Interviewer: What is the target, and where does the binder sit?

Designer: It is a putative SnoaL-like aldol condensation enzyme from Streptomyces. A nanobody is modelled across its helices, strands and loops, on hydrophobic residues mixed with charged ones. All structures and binding effects here come from computation, not measurement.

Interviewer: The target sequence is: MSTPEQNRELVLTAFDTLFGKRDYEAAQEFWSEDYRQHSRHIPPGREGLFDLVRALPATLRYDNQLAVAEGDYVMLYGRYSGTGDAAAVVADVVHVENGRLTEHWDVWEDEASRAESASGLPMFGDHFPPDRAG

The starting nanobody, our first baseline, numbered sequentially along its chain, is: EVQLVESGGGLVQPGRSLTLSCAASGFTSIFGEMGWYRQAPGKQRELVAAIGVIVATYADSVKGRFTISRDNAKNSIYLQMNSLRPEDTALYYCARGKYLSRDGGIRYWGQGTQVTVSS

Computed backbone of the complex, before any changes:
């Protein structure tokens, strides 16, 4: 894998495999053995990432709004939902090498409801989530 | 409205154990942290332990003696406190926030549960 478009498609497929399908055996072919992450809340390595996903309810869903690639990096703007909690809007940055995901960074924020939005515009997509407790 | 309800506090002898529980209801955050703070008389409130989805962190004074765990299905956390010492005496608070170790973030607090360790 060498083109940015190929890297973009690889990362989107990897995310669907892990977060959508929860197919950990298949996901091992996308995440490298020496995978590292800089996320504040994910344990080290590929197995740390898989353990995080296993700890989340089976209803977890990932939706992507934008994925852009430059060189060996892919940046995704997406939404994790389906746990009964407020969804998270997440920017993920992924490094790709030799057709595998090798390194990851993220920042995230709770998805704002309409009542929580200063701008009156949603953080993700075209619609606000329903208001939650208060 | 976010509510945090602690339980499990009490009076115990040194060397004994207690388990604290905290149930959260209302708005919660999929990746946010929950945890325990404590405040002894005359001291500032201090973080004891925090846990995200799976990753736990501990204050140095409790490492090896206390274990935090989280049941995401019940939206609850637990603090197993072993080998209790008189200096663990404090009012223990359940807390929730994006990052519990960072000042200036929004935190939600329970009412507190008293732990008293005396011979």
């Amino acid at each position: 894998m060498s083109t940015p478009e190929q890297n973009r498609e690889l990362v989107l497929t990897a995310f669907d495999t892990l977060f959508g399908k929860r197919d950990y055996e298949a996901a091992q072919e996308f995440w490298s053995e020496d995978y590292r992450q800089h996320s504040r809340h994910i344990p080290p390595g590929r197995e740390g990432l898989f353990d995080l996903v296993r700890a989340l309810p089976a209803t977890l869903r990932y939706d992507n709004q934008l994925a852009v690639a430059e060189g060996d990096y892919v940046m995704l703007y997406g939404r994790y939902s389906g746990t009964g909690d407020a969804a998270a809007v997440v920017a993920d940055v992924v490094h790709v090498e030799n057709g595998r995901l090798t390194e990851h960074w993220d920042v995230w924020e709770d998805e704002a409801s309409r009542a929580e939005s200063a701008s009156g515009l949603p953080m993700f997509g075209d619609h606000f989530p329903p208001d939650r407790a208060g | 409205e976010v509510q945090l309800v602690e339980s499990g506090g009490g009076l115990v002898q040194p060397g004994r154990s207690l388990t604290l529980s905290c149930a959260a209801s209302g708005f919660t955050s999929i990746f946010g942290e929950m945890g325990w703070y404590r405040q002894a008389p005359g001291k500032q409130r201090e973080l004891v332990a925090a846990i995200g989805v799976i990753v736990a962190t501990y204050a140095d004074s409790v490492k090896g003696r206390f274990t935090i765990s989280r049941d995401n299905a019940k939206n609850s956390i637990y603090l197993q406190m072993n080998s209790l010492r008189p200096e663990d005496t404090a009012l223990y608070y359940c807390a929730r926030g994006k990052y519990l170790s960072r000042d200036g973030g929004i935190r939600y607090w329970g009412q507190g549960t008293q732990v008293t360790v005396s011979s």

Would the mutations V55F and K98N make it better?

Designer: Probably not; the mutant looks worse. The binder's V55, in CDR2, rests against target P43. Its K98, in CDR3, lies along target W108, hydrogen bonds to that residue's backbone and forms a salt bridge with E109. Asparagine lacks lysine's reach and charge, though the bulky phenylalanine could also be responsible.

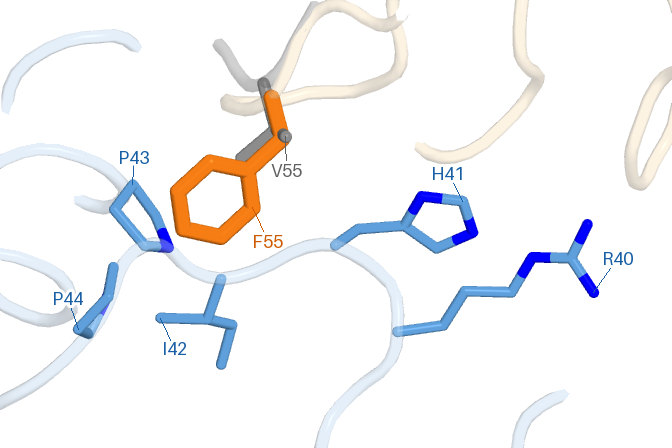
V55F laid onto the baseline pose near target P43, with the old side chain gray, the new one orange and target residues blue. In every panel, a dashed line is a polar contact in that particular model; only those that persist from model to model count as bonds in the text.

Interviewer: If T28L were made, would binding suffer?

Designer: Yes, it is predicted to suffer. T28, in CDR1, hydrogen bonds to target D85 and pairs backbone to backbone with A86. Leucine has no hydroxyl to offer D85, which may matter in this setting.

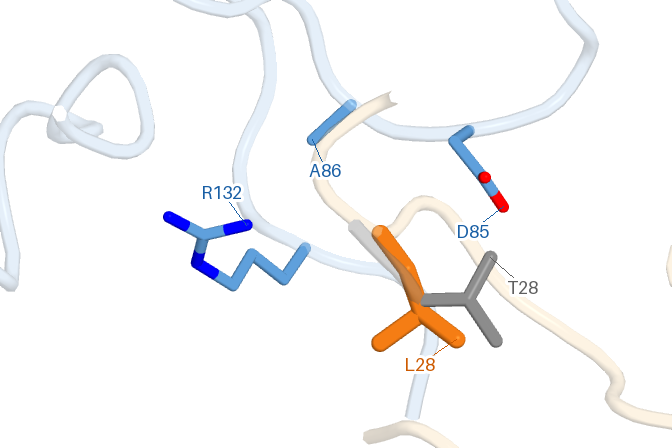
T28L beside target D85, A86 and R132.

Interviewer: Explain what T28L and G32S do together.

Designer: They impair predicted binding. G32, also in CDR1, only grazes target W108, and serine adds a small polar side chain there. Since T28L already hurts alone, serine cannot be singled out.

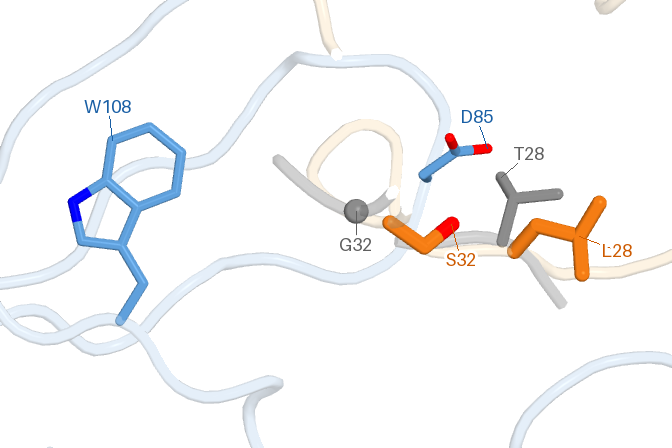
T28L and G32S with target D85 and W108.

Interviewer: Would you expect the F27N mutant to bind less well than the baseline?

Designer: Yes, weaker binding is expected. The CDR1 ring of F27 lies against target A86 and R132, and a small, polar asparagine would probably cover less of that surface.

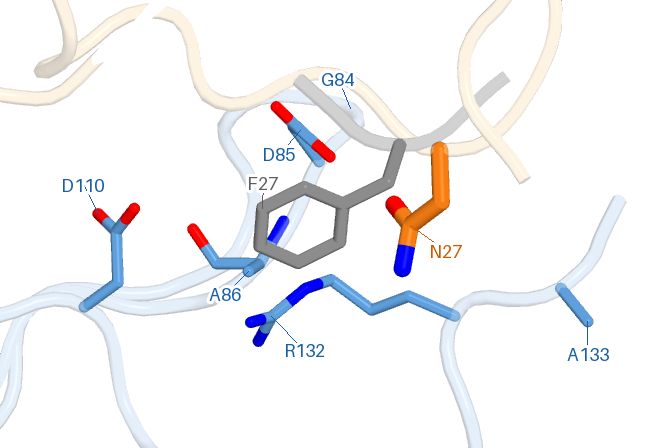
F27N near target A86 and R132.

Interviewer: Would G32W with Y99Q improve the binder?

Designer: Probably not; it looks worse. Tryptophan might crowd target W108, while glutamine removes the CDR3 ring that leans on target R40. Aromatic rings suit arginine's flat, charged end, so either mutation could be costly.

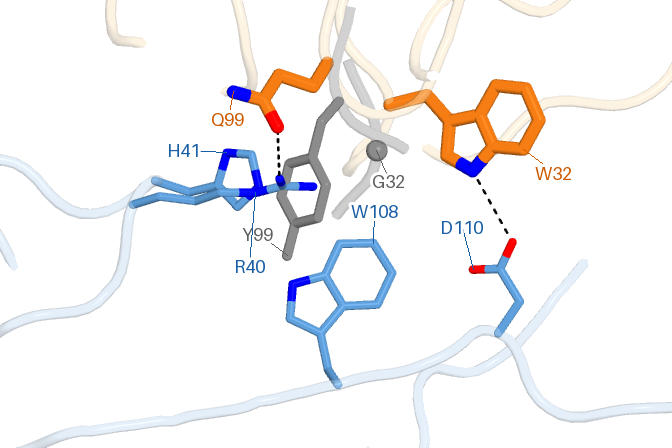
G32W and Y99Q near target R40 and W108.

Interviewer: Would binding suffer with T28H and I54S?

Designer: Yes, according to the prediction. Histidine replaces the threonine bonded to target D85. In CDR2, I54 nestles against target P43, D51 and L52, and serine offers much less hydrophobic surface. The two effects cannot be separated.

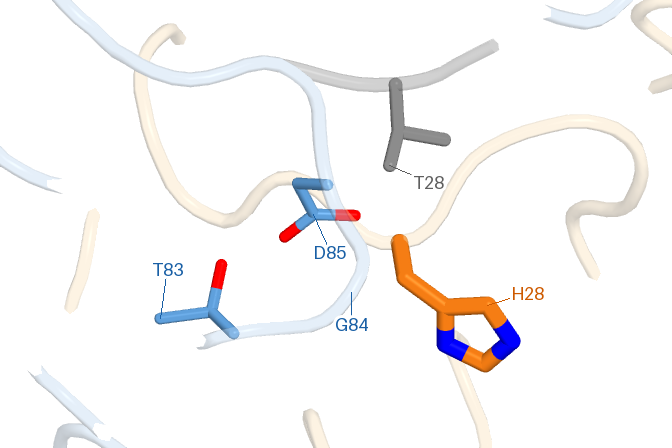
T28H laid onto the baseline pose near target T83, G84 and D85.

Interviewer: What does I30V do to binding?

Designer: It impairs modelled binding. I30, in CDR1, sits against target Y80 and T83. Valine is one carbon smaller and may fill that space less well in this baseline.

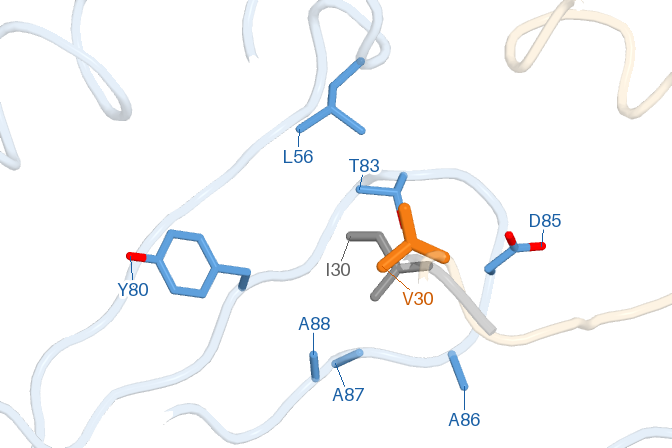
I30V among target L56, Y80 and T83.

Interviewer: Is weaker binding predicted for T28N with I30L?

Designer: Yes, this mutant is predicted to bind less well than the baseline. Asparagine stays polar and leucine stays hydrophobic, but both move the side chain's branch point. That may alter the fit at target D85, or at Y80 and T83.

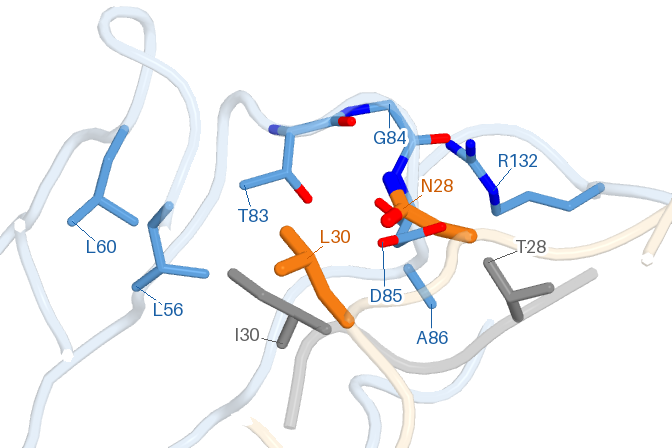
T28N and I30L laid onto the baseline pose near target L56, T83 and D85.

Interviewer: Would T28I make a better binder?

Designer: Probably not; it looks worse. Isoleucine keeps threonine's branching but lacks its hydroxyl, which suggests that the bond to target D85 is useful in the starting loop.

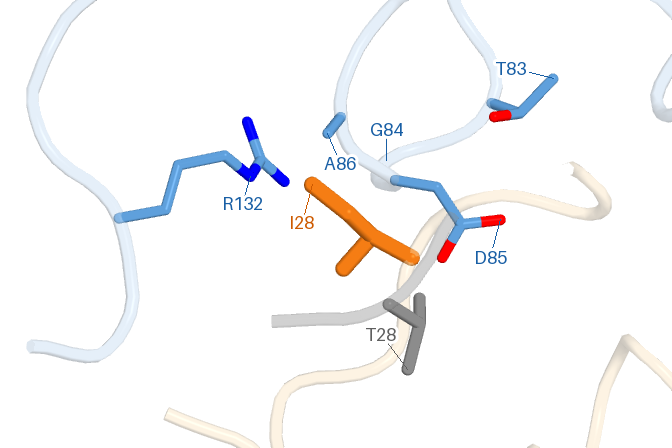
T28I laid onto the baseline pose beside target D85 and A86.

Interviewer: If F27N and T28L were combined, would binding suffer?

Designer: No, predicted binding actually improves, and this mutant becomes the baseline. N27 only brushes target A86, E116 and R132, giving up phenylalanine's firmer contact. L28 loses the bond to D85 but keeps the backbone pairing with A86.

Those contacts do not explain the gain. Each mutation hurts alone, so these neighbours appear to depend on each other, perhaps because the loop settles differently when its large hydrophobic side chain moves along by one position.

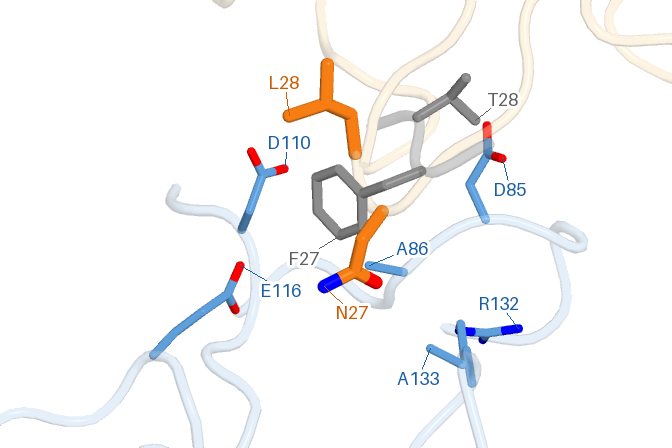
F27N and T28L with target D85, A86, E116 and R132.

Interviewer: Explain what F31W does to this baseline.

Designer: It severely impairs predicted binding. F31, in CDR1, is surrounded by target H41, Y80, A88 and W108. That largely aromatic pocket suits a phenyl ring and may be too tight for tryptophan, though the mutant has no reliable modelled placement to confirm it.

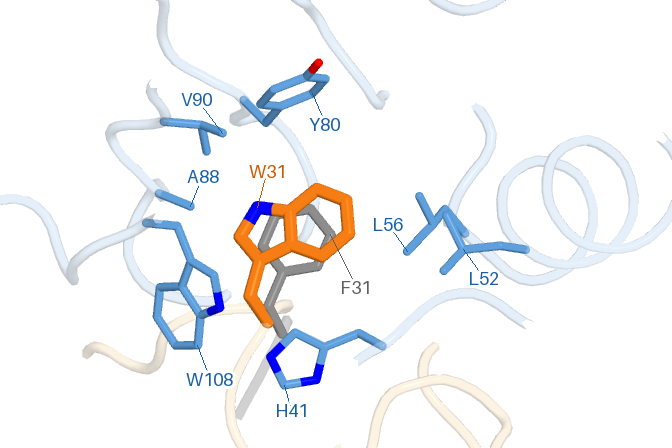
F31W among target H41, Y80, A88 and W108.

Interviewer: Is the K98R mutant expected to bind less well than the baseline?

Designer: Yes, far weaker binding is expected. Arginine keeps the positive charge that complements target E109, so charge alone seems insufficient. Lysine's slender chain and compact tip may be what lets it lie on W108 while reaching both that backbone and E109.

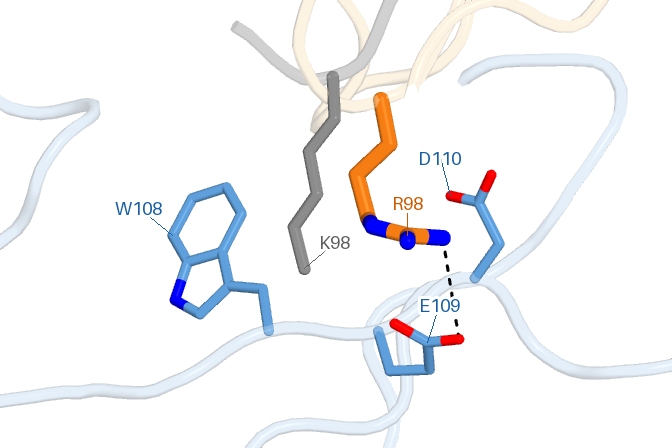
K98R beside target W108, E109 and D110.

Interviewer: Would G32S alone make the binder better?

Designer: Probably, yes, and it joins N27 and L28 in the baseline. Serine, like glycine, makes only glancing contact with target W108, so the contacts offer no explanation. It might steady CDR1, since serine allows the backbone less freedom.

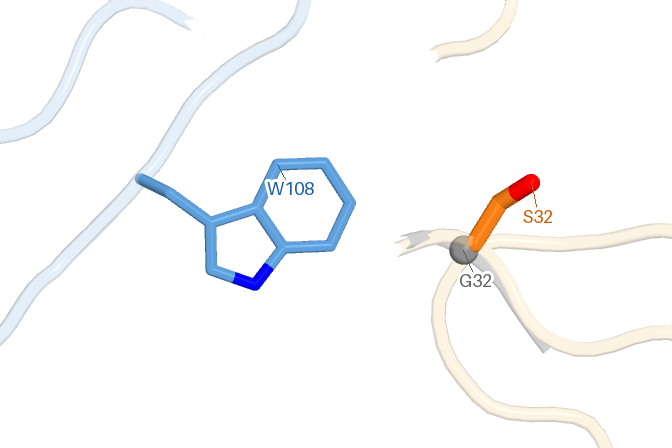
G32S next to target W108.

Interviewer: If I30V and G105D were made, would binding suffer?

Designer: No, it is predicted to improve, and both are carried forward. Going in, binder I30 touches target L56, P57 and T83; valine keeps L56 and T83. Position 105, in CDR3, has no lasting target contact as glycine or aspartate, so the gain is unexplained. I30V hurts in the starting design, and either the altered CDR1 or D105 could make the difference here.

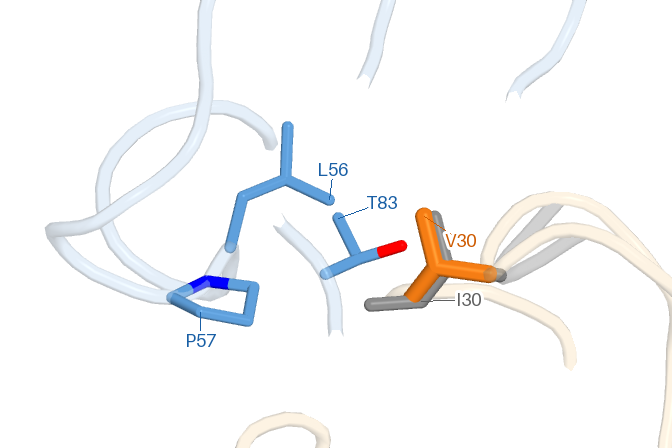
I30V with target L56, P57 and T83.

Interviewer: What do L28Q and K98Q do to binding?

Designer: They impair it in the model. Q28 keeps leucine's backbone bond to target A86 and its contact with D110, and adds a hydrogen bond to D110. Elsewhere, binder F31 gains contact with target L56, and binder R107 forms a salt bridge with D110. Q98 retains both interactions with target W108 but loses the salt bridge to E109. That loss may outweigh the additions, although neither mutation is tested alone.

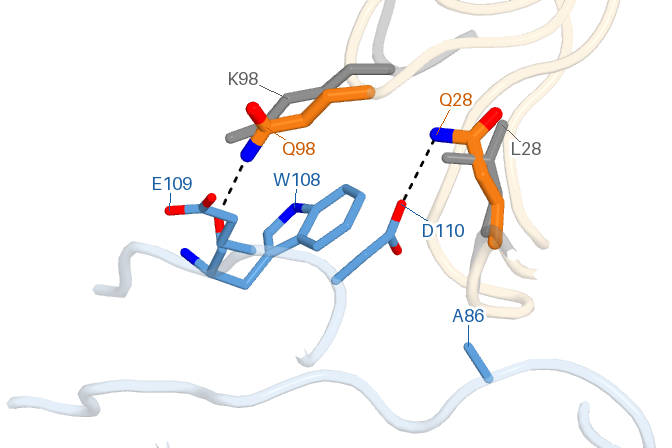
L28Q and K98Q with target A86, W108, E109 and D110.

Interviewer: Would weaker binding be expected from K98I with R102A?

Designer: Yes, much weaker binding is predicted. R102, in CDR3, sits near target R40, so alanine should remove a repulsion. But isoleucine's side chain can neither hydrogen bond to target W108 nor pair with E109. Losing lysine is the likelier cause, though alanine may contribute.

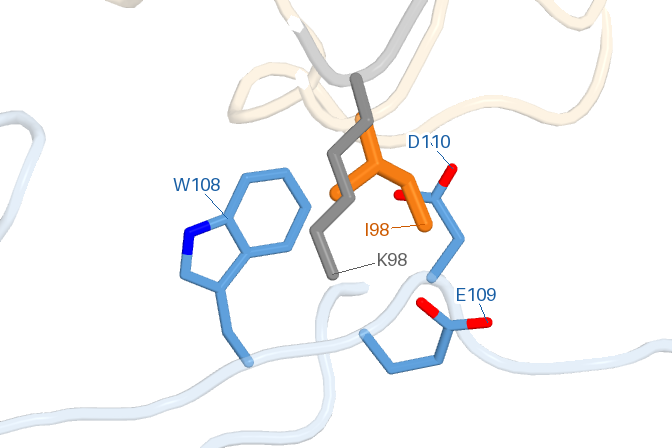
K98I near target W108, E109 and D110.

Interviewer: Would G26A with S29Y improve the binder?

Designer: Probably not; it looks far worse. Both are in CDR1, where G26 skims target D85 and A86, while S29 fits against A88 and hydrogen bonds to D110 through both backbone and side chain. Tyrosine may be too large for that arrangement, and alanine may restrict a turn that needs glycine.

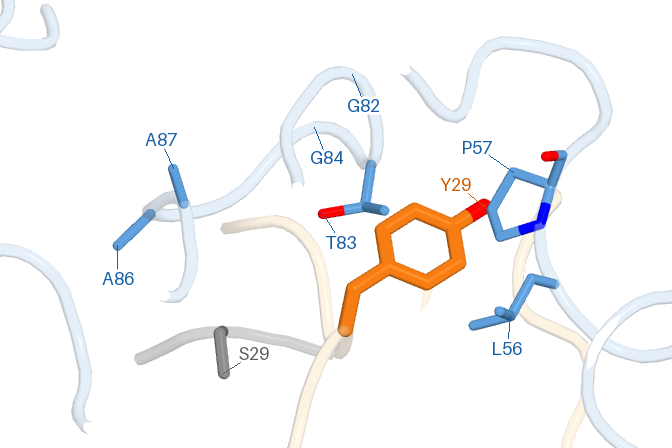
S29Y laid onto the baseline pose near target L56, T83 and A86.

Interviewer: Which design comes out best overall?

Designer: The one carrying F27N, T28L, I30V, G32S and G105D. It is predicted to be far better than the start, with moderate confidence in its interface. Its sequence is: EVQLVESGGGLVQPGRSLTLSCAASGNLSVFSEMGWYRQAPGKQRELVAAIGVIVATYADSVKGRFTISRDNAKNSIYLQMNSLRPEDTALYYCARGKYLSRDGDIRYWGQGTQVTVSS

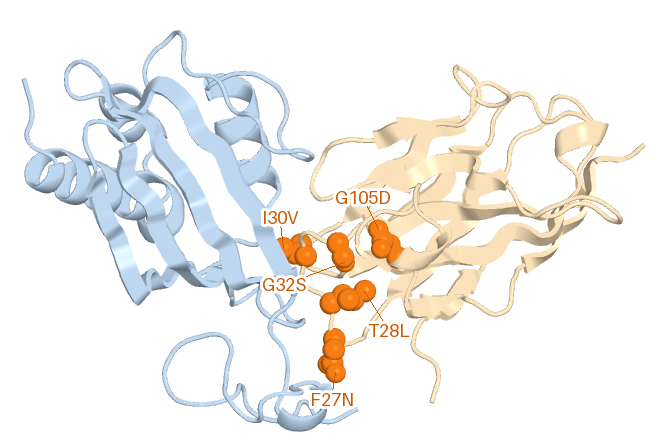
The final complex, with the target pale blue, the binder pale orange and side chains that differ from the start as orange spheres.

Interviewer: So what does this target want from a binder?

Designer: The predictions favor a closely fitted CDR1. The backbone at 28 pairs with target A86, a small serine at 29 bonds to D110, a compact hydrophobic residue at 30 meets L56 and T83, and phenylalanine at 31 fills the aromatic pocket. N27 and L28 are favored as a pair, and with them serine at 32.

In CDR2, the hydrophobic V53, I54 and V55 cover the target's P43, L52 and L56 patch. In CDR3, lysine is favored at 98, against target W108 and E109, and the Y99 ring rests on R40. The final model also has salt bridges from binder R96 to target D85 and from binder R107 to target E116, while framework N72 and N75 hydrogen bond to the target's A55 backbone and D85, respectively. No mutant tests those supporting positions.

The predictions argue against enlarging F31 or replacing K98, even with arginine. Less certainly, because the mutations come in pairs, they discourage bulk at 29, 32 and 55, and polar replacements for I54 or Y99. They also favor judging CDR1 mutations in combination, since a residue's value there can depend on its neighbours.